# TsaE minibinder, design by design: what each substitution does at the interface

The target is the tRNA threonylcarbamoyladenosine biosynthesis protein TsaE from the Patescibacteria group.

Target sequence: MRLKIIAGLEFGNRKSIWYYLFMDVVTKTIEETKKVAEKFLAELLSRKDEATLVALSGDLGSGKTTFVQQCAKIFGIESKVTSPTFVIMKKYPIPEFSKRSNLNALRFFVHIDAYRLKSGEELLKLNWQELISDPQNLIFIEWPENVMSVMTQNALQISFKSLDETKRRIVL

Starting minibinder, 69 residues: QSFSNLSYASRMRIRRFARLVKAFKDENGGRLTKEDREFFRDILRELLRRLGVKLDADRAFEEILREIQ

Backbone model:
């Protein structure tokens, strides 16, 4: 294969192609996390029959909540989005002026933190079936491993790892 | 054979692959050499294997080529 560089990729280098296909990136700043979030949201596909579910895995301090905050900011959600660890779930209306054509059917940004949950049955008691069946919902859930029994096979998995005090590895 | 039967995550990865092939093709005057086709087909085969997708890579690649024109 002849060497070419397109969109910053070297086409003789299978490793860089794999990083592009799986979006395996290292971020050093919140602005870099915002760029990853922008690309992620631009790549989302329309859903007609169910909510868009994004499952965020990683240890405490690995950047999960920061990523959700950047996604919310991109949608124009004004209030500071904080992890709902204690209350489990927060639902934010998405402003009508959002200009993401691939996501214009979405009406609600839902942030769930399952850190304190012991099973998926606790989500079922919080009206999970209505939530996940509504294509107007974009759902971000932290600590999905605590509620695996209710994770759909169509959930998007994003993994986060802290590399040091500022560096995070995000795999989408 | 349909990509619509795949998980959402798998479809996103395949869509990224398709965009990569299109960008490469556009940079080369809308053409892919036999070697380019074999290179991308091999990448798609490995991608499908990593995703656990049991699609035929040759047929999947030809579908992608038709879609990106």
């Amino acid at each position: 294969m002849r060497l070419k560089i397109i969109a910053g990729l070297e086409f003789g280098n299978r490793k860089s192609i794999w990083y592009y296909l799986f979006m395996d990136v290292v971020t050093k700043t919140i602005e870099e996390t915002k760029k990853v979030a922008e690309k992620f949201l631009a790549e989302l596909l329309s859903r007609k029959d169910e909510a868009t579910l994004v499952a965020l895995s990683g240890d405490l301090g690995s950047g999960k909540t920061t990523f959700v905050q950047q996604c919310a900011k991109i949608f124009g959600i004004e209030s500071k989005v904080t992890s709902p660890t204690f209350v489990i779930m927060k639902k934010y209306p998405i402003p009508e002026f959002s200009k993401r054509s691939n996501l214009n059917a979405l009406r609600f940004f839902v942030h769930i933190d399952a850190y304190r949950l012991k099973s998926g049955e606790e989500l079922l008691k919080l009206n999970w079936q209505e939530l996940i069946s509504d294509p107007q919902n974009l759902i971000f859930i932290e600590w999905p491993e605590n509620v695996m029994s209710v994770m759909t096979q169509n959930a998007l998995q994003i993994s986060f790892k802290s590399l040091d005090e500022t560096k995070r590895r995000i795999v989408l | 054979q349909s990509f619509s039967n795949l998980s959402y995550a798998s479809r996103m990865r395949i869509r990224r692959f398709a965009r990569l092939v299109k960008a490469f093709k556009d940079e080369n005057g809308g053409r892919l050499t036999k070697e380019d086709r074999e290179f991308f087909r091999d990448i798609l085969r490995e991608l499908l294997r990593r995703l656990g997708v049991k699609l035929d890579a040759d047929r999947a690649f030809e579908e992608i080529l038709r879609e990106i024109q």

Every structure and every binding outcome below is computed, and nothing here has been measured in a lab.

## Y8D, R11I, R16E

The first design changes three residues on one stretch of the binder's helix 1. Y8D swaps an aromatic for a negative charge, R11I swaps a positive charge for a greasy side chain, and R16E reverses a charge. The starting binder has no reliably modelled placement on the target, so what Y8, R11 and R16 touch can't be said.

Together the three are predicted to be damaging, and the starting binder remains the current lead. The new design has no dependable placement either, so the contacts don't explain the drop or say which substitution matters.

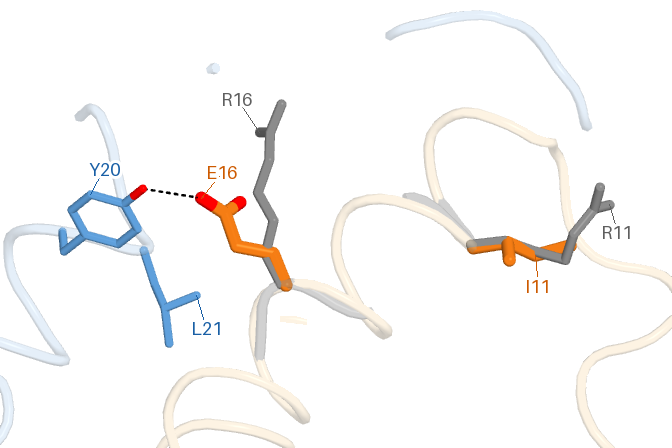
Close-up of R16E and R11I near target residues Y20 and L21, with the old binder laid onto the new pose; old side chains are gray, new ones orange and target residues blue. Each close-up shows one of several predicted models, with close polar atoms joined by dashes; the text goes by what most predictions agree on, which may be fewer bonds.

## R16M, E35H, L51F

Again starting from the original binder, this design replaces R16 on helix 1 with methionine, which is uncharged and greasy. On helix 2, E35 becomes histidine and L51 becomes the larger, aromatic phenylalanine. The old contacts are still unknown.

The set is computed to be unfavorable, so the current lead doesn't change. With no trustworthy placement before or after, the structures offer no reason. All that can be said is that R16 has now been replaced in two designs, each time alongside other changes.

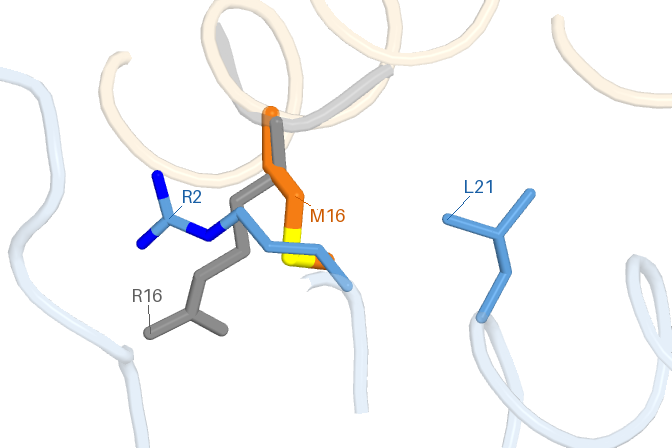
Close-up of R16M near target residues R2 and L21, with the old binder laid onto the new pose.

## Y8Q, F24L

Both substitutions are on helix 1. Y8Q trades an aromatic ring for a polar, uncharged side chain, and F24L trades one greasy side chain for a smaller one. The original Y8 and F24 have no contacts that can be relied on.

This pair is predicted to boost binding, and it becomes the current lead. The model now settles on a placement. The side chain of Q8 hydrogen-bonds to the backbone of the target's L45 and lies against L156, while L24 rests on the target's I6. Glutamine's mix of polar tip and carbon chain probably suits that spot, but the two substitutions arrive together and the credit can't be divided.

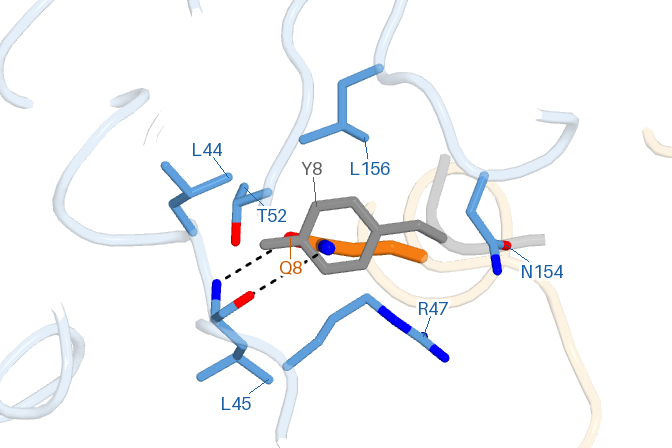
Close-up of Y8Q with target residues L44, L45, R47, T52, N154 and L156.

## S7T, R13G

S7 is in the loop just before helix 1 and only grazes the target's N154. R13, on helix 1, does more: it lies against F22, and its side chain hydrogen-bonds to the backbone of L172. Here S7 becomes threonine and R13 becomes glycine.

The pair is expected to hurt binding badly, and the current lead stays. The placement is no longer reliable. A likely reason is that glycine has no side chain with which to replace either of R13's contacts, though S7T isn't tested separately.

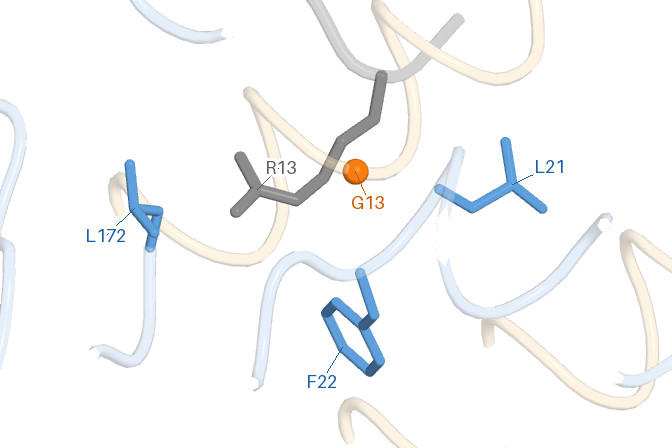
Close-up of R13G with target residues L21, F22 and L172.

## R13F, L20A, I43M

R13 changes again, this time to phenylalanine. On the same helix, L20 becomes alanine; it nestles among the target's I6, F11, I17 and Y20. On helix 2, I43, which sits against I17 and W18, becomes methionine.

A large loss is predicted for this design, and the current lead is kept. No dependable contacts remain to compare. Alanine is much smaller than leucine, so lost greasy contact at position 20 may be part of the story, but three changes at once leave the blame shared.

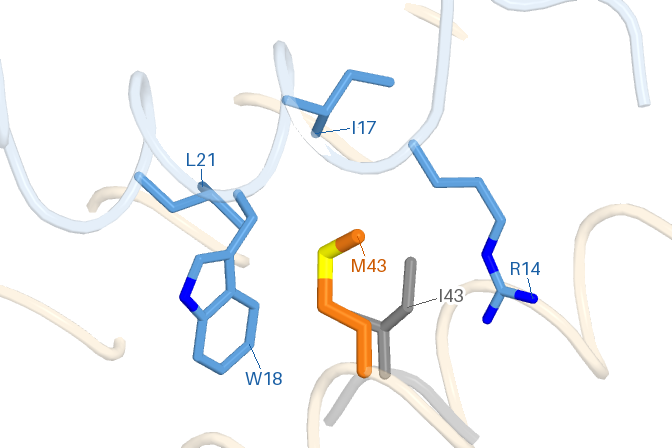
Close-up of I43M with target residues R14, I17, W18 and L21.

## R13W, R15A

Two helix 1 arginines are replaced. R13 touches F22 and the backbone of L172, as before, and becomes tryptophan. R15 hydrogen-bonds through its side chain to the backbone of the target's E43 and rests against L45; it becomes alanine.

This combination is predicted to be severely damaging, so it isn't carried forward. The modelled placement is lost. Alanine's side chain can't form a hydrogen bond, which probably costs the link to E43, while the share due to R13W stays unknown.

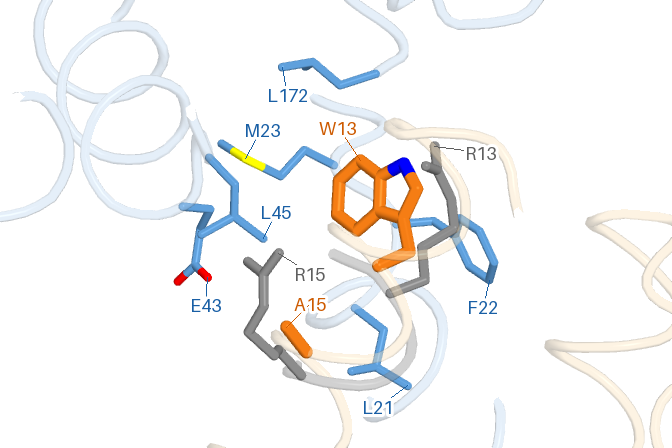
Close-up of R13W and R15A with target residues L21, F22, M23, E43, L45 and L172.

## Q8M, R13N

Q8 came in with the current lead and holds the backbone of L45 while lying against L156. It becomes methionine, of similar length but greasy. R13, with its contacts to F22 and L172, becomes the shorter, uncharged asparagine.

Binding is computed to diminish sharply, and the current lead stands. The new contacts can't be trusted. Methionine could still offer L156 a greasy surface, but it is poorly suited to replace glutamine's hydrogen bond, a plausible part of the loss.

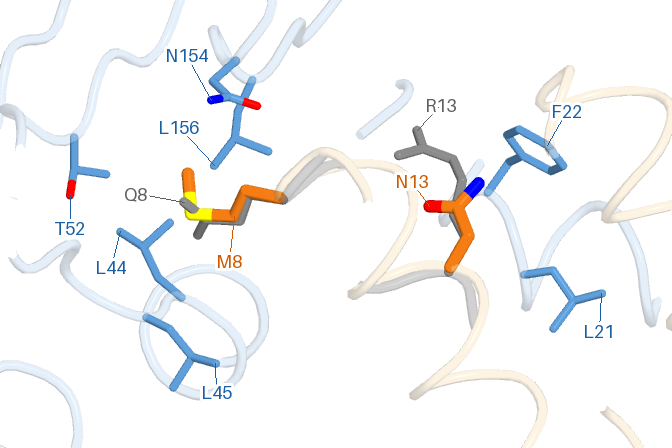
Close-up of Q8M and R13N, with the variant laid onto the earlier design's pose, and target residues L21, F22, L44, L45, T52, N154 and L156.

## R16T, E27K

With a placement to look at, R16 turns out to be busy. It forms a salt bridge with the target's E43, its side chain hydrogen-bonds to the backbone of L21, and it lies against Y20, L21, M23 and E43. It becomes threonine. Near the end of helix 1, E27 just brushes I5 and I6, and it becomes lysine.

The pair is predicted to be damaging, and the current lead is unchanged. The placement becomes unreliable. Threonine is short and uncharged, so it can't form the salt bridge, which is the likelier source of trouble given how little E27 touches.

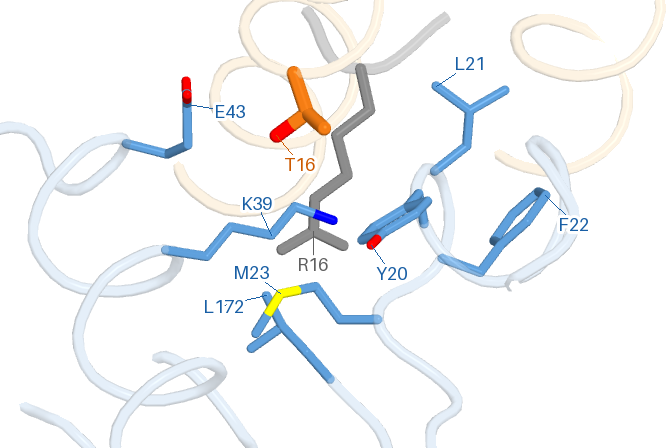
Close-up of R16T with target residues Y20, L21, F22, M23, K39, E43 and L172.

## R11Y, R16S, I43Y

R11 sits near the target's R47, where two positive charges face each other. It becomes tyrosine. R16, with its salt bridge to E43, becomes serine, and I43, resting on I17 and W18 from helix 2, becomes tyrosine.

The three together are expected to hurt binding greatly, and the current lead holds. No dependable contacts survive. Serine, like threonine, is too small and has no charge to pair with E43. That may outweigh any relief from removing R11's charge, though I43Y could also contribute.

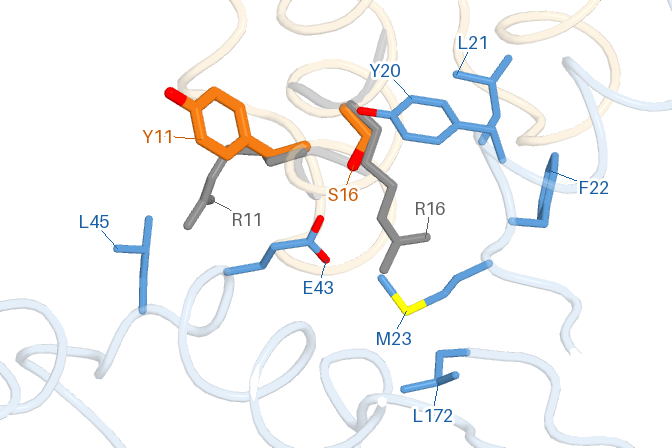
Close-up of R16S and R11Y, with the variant laid onto the earlier design's pose, and target residues Y20, L21, F22, M23, E43, L45 and L172.

## M12N, E46F

M12, on helix 1, lies against the target's F40, E43 and L156. It becomes asparagine. E46, on helix 2, rests on the broad face of W18 and becomes phenylalanine, so one position turns more polar and the other greasier.

This design is predicted to be strongly unfavorable, and neither change is kept. Its placement isn't reliable. Asparagine is a poor match for greasy neighbors such as F40 and L156, which may explain some of the loss; E46F can't be judged on its own.

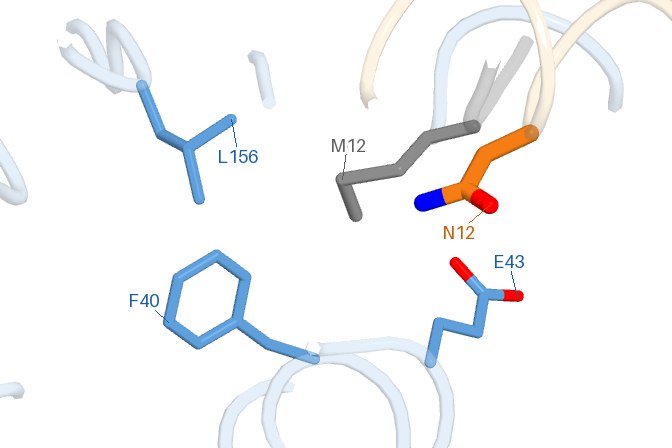
Close-up of M12N with target residues F40, E43 and L156.

## A9V, D36E, I43L

These are three gentle changes. A9, on helix 1, just reaches L156 and becomes valine. D36, on helix 2, has no steady contact with the target and becomes glutamate, keeping its charge. I43, against I17 and W18, becomes leucine, an isomer of the same size.

Even so, the set is predicted to be damaging, and the current lead stays put. The placement is no longer dependable, and the earlier contacts don't explain why such mild substitutions should cost this much.

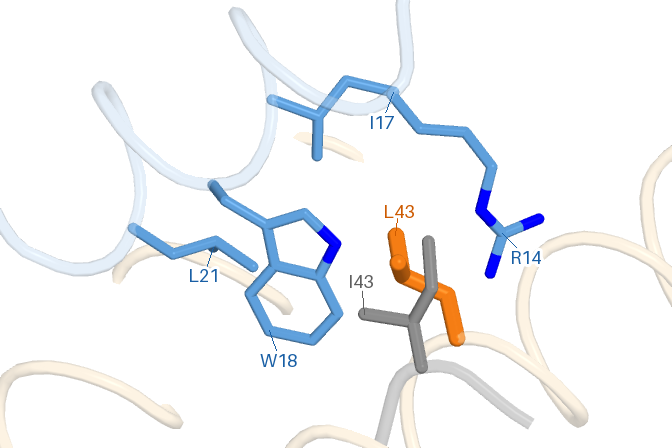
Close-up of I43L with target residues R14, I17, W18 and L21.

## L24I, F39Q

L24, on helix 1, rests on the target's I6 and becomes isoleucine. F39, on helix 2, covers M1, L3, R14 and I17, and becomes glutamine, which is polar.

The pair is predicted to be tolerated, with binding about the same, so the current lead remains. I24 keeps its contact with I6. Q39 still touches M1 and L3 but gives up R14 and I17, and L20 also lets go of I17. Elsewhere, the backbone of R16 gains a hydrogen bond to Y20, and I43 reaches M1. These small gains may offset the losses.

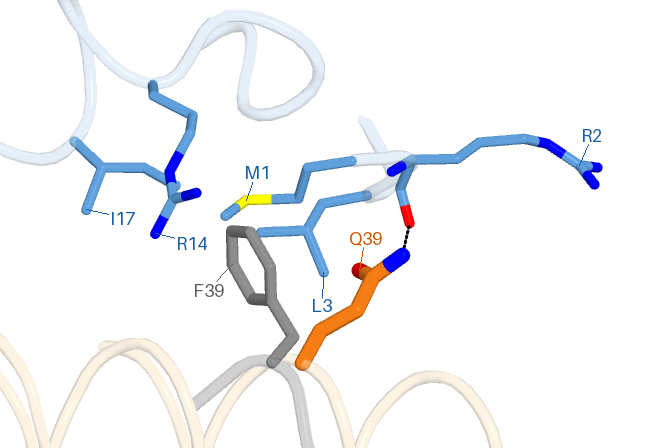
Close-up of F39Q with target residues M1, R2, L3, R14 and I17.

## A9Q

This is a single substitution. A9, which has only a marginal contact with L156, becomes glutamine, a longer and polar side chain.

It is predicted to boost binding by a large margin, and A9Q joins the current lead. Q9 now lies against L156 and Q157, and its side chain hydrogen-bonds to the backbone of Q157. The backbone of R16 also gains a hydrogen bond to Y20, while I43 loses its contact with I17. Because nothing else changes, the predicted gain belongs to A9Q, most likely because the longer side chain reaches a part of the target that alanine can't.

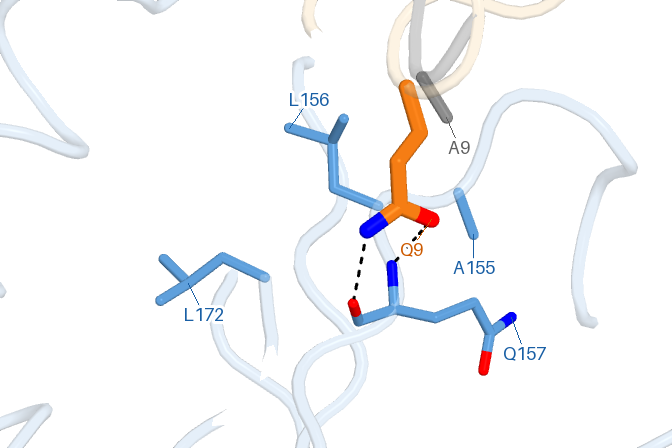
Close-up of A9Q with target residues A155, L156, Q157 and L172.

## R50E

Another single substitution, this time on helix 2. R50 lies against the target's W18, and glutamate reverses its charge.

The swap is computed to be neutral, so the current lead keeps R50. E50 still touches W18 and adds F22. Around it, F17 and L47 gain contact with L21, I43 trades W18 for I17, and R15 loses L45. R50 has no salt bridge to lose, which probably explains why reversing its charge matters so little.

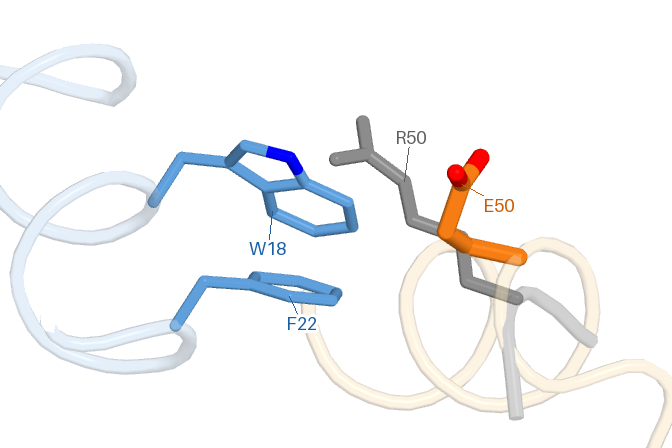
Close-up of R50E with target residues W18 and F22.

## S7P, R11N, N28R

S7, in the loop before helix 1, grazes N154 and becomes proline. R11 now leans on L45 and becomes asparagine. N28, near the end of helix 1, has a slight contact with R2 and becomes arginine.

The trio is predicted to be advantageous, and all three substitutions enter the current lead. P7 grazes Q153 and N154, N11 has no steady contact, and R28 comes near E10. Elsewhere, L20 gains I5, A23 gains R2 and F39 gains L9. Removing a positive charge near R47 may help; R11I and R11Y do that too, but both arrive with a replacement of R16. The contacts don't show which of the three matters most.

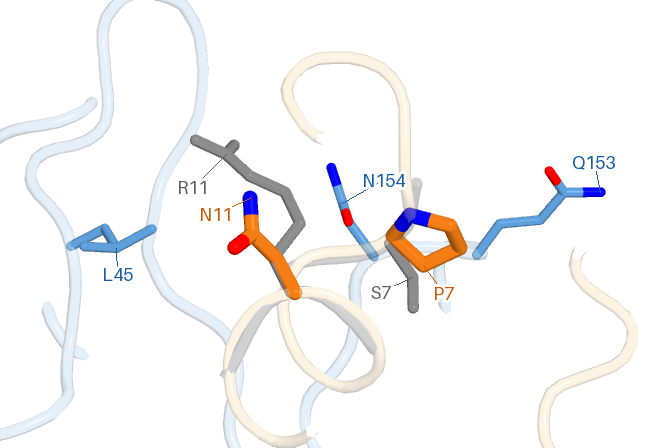
Close-up of S7P and R11N with target residues L45, Q153 and N154.

## The best design

The overall best is this current lead, which carries S7P, Y8Q, A9Q, R11N, F24L and N28R. It is predicted to bind far better than the starting binder, and its placement is now modelled with confidence.

Final sequence: QSFSNLPQQSNMRIRRFARLVKALKDERGGRLTKEDREFFRDILRELLRRLGVKLDADRAFEEILREIQ

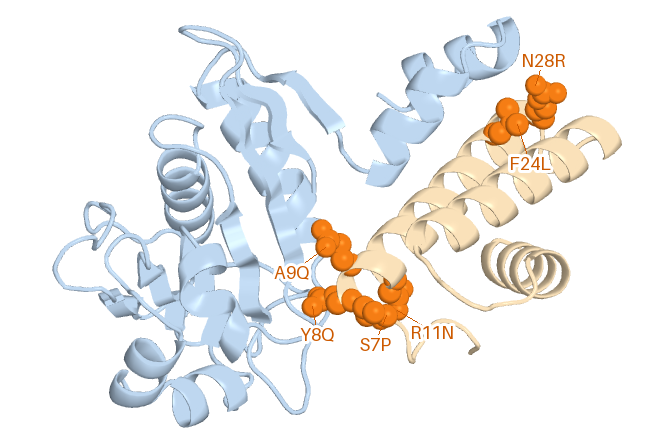
The whole final complex, with the target in pale blue, the binder in pale orange and the side chains that differ from the start shown as orange spheres.

## What this target wants from a binder

The predictions favor a helix 1 that is polar where it meets target backbone and greasy where it meets target side chains. Position 9 gives the clearest lesson, since A9Q was tested alone: a long, polar side chain that reaches the backbone of Q157 is favored. Glutamine is also favored at position 8, by L45 and L156, though it arrived with F24L.

Arginine looks best at 13, beside F22 and L172, and at 16, where it pairs with E43. Four replacements at each position all came out worse, but always in company, so the evidence is consistent rather than clean. R15 carries a similar but thinner case.

Greasy side chains suit positions 12, 20 and 24, which face F40, the I5, I17 and Y20 cluster, and I6. Leucine and isoleucine seem interchangeable at 24. On helix 2, I43 is worth keeping against W18, although its three replacements were never isolated. Positions 39 and 50 look more forgiving.

What the predictions advise against is shortening or neutralizing the arginines at 13 and 16, putting a polar side chain at 12, or trimming 20, with the caution that none of these was tested alone.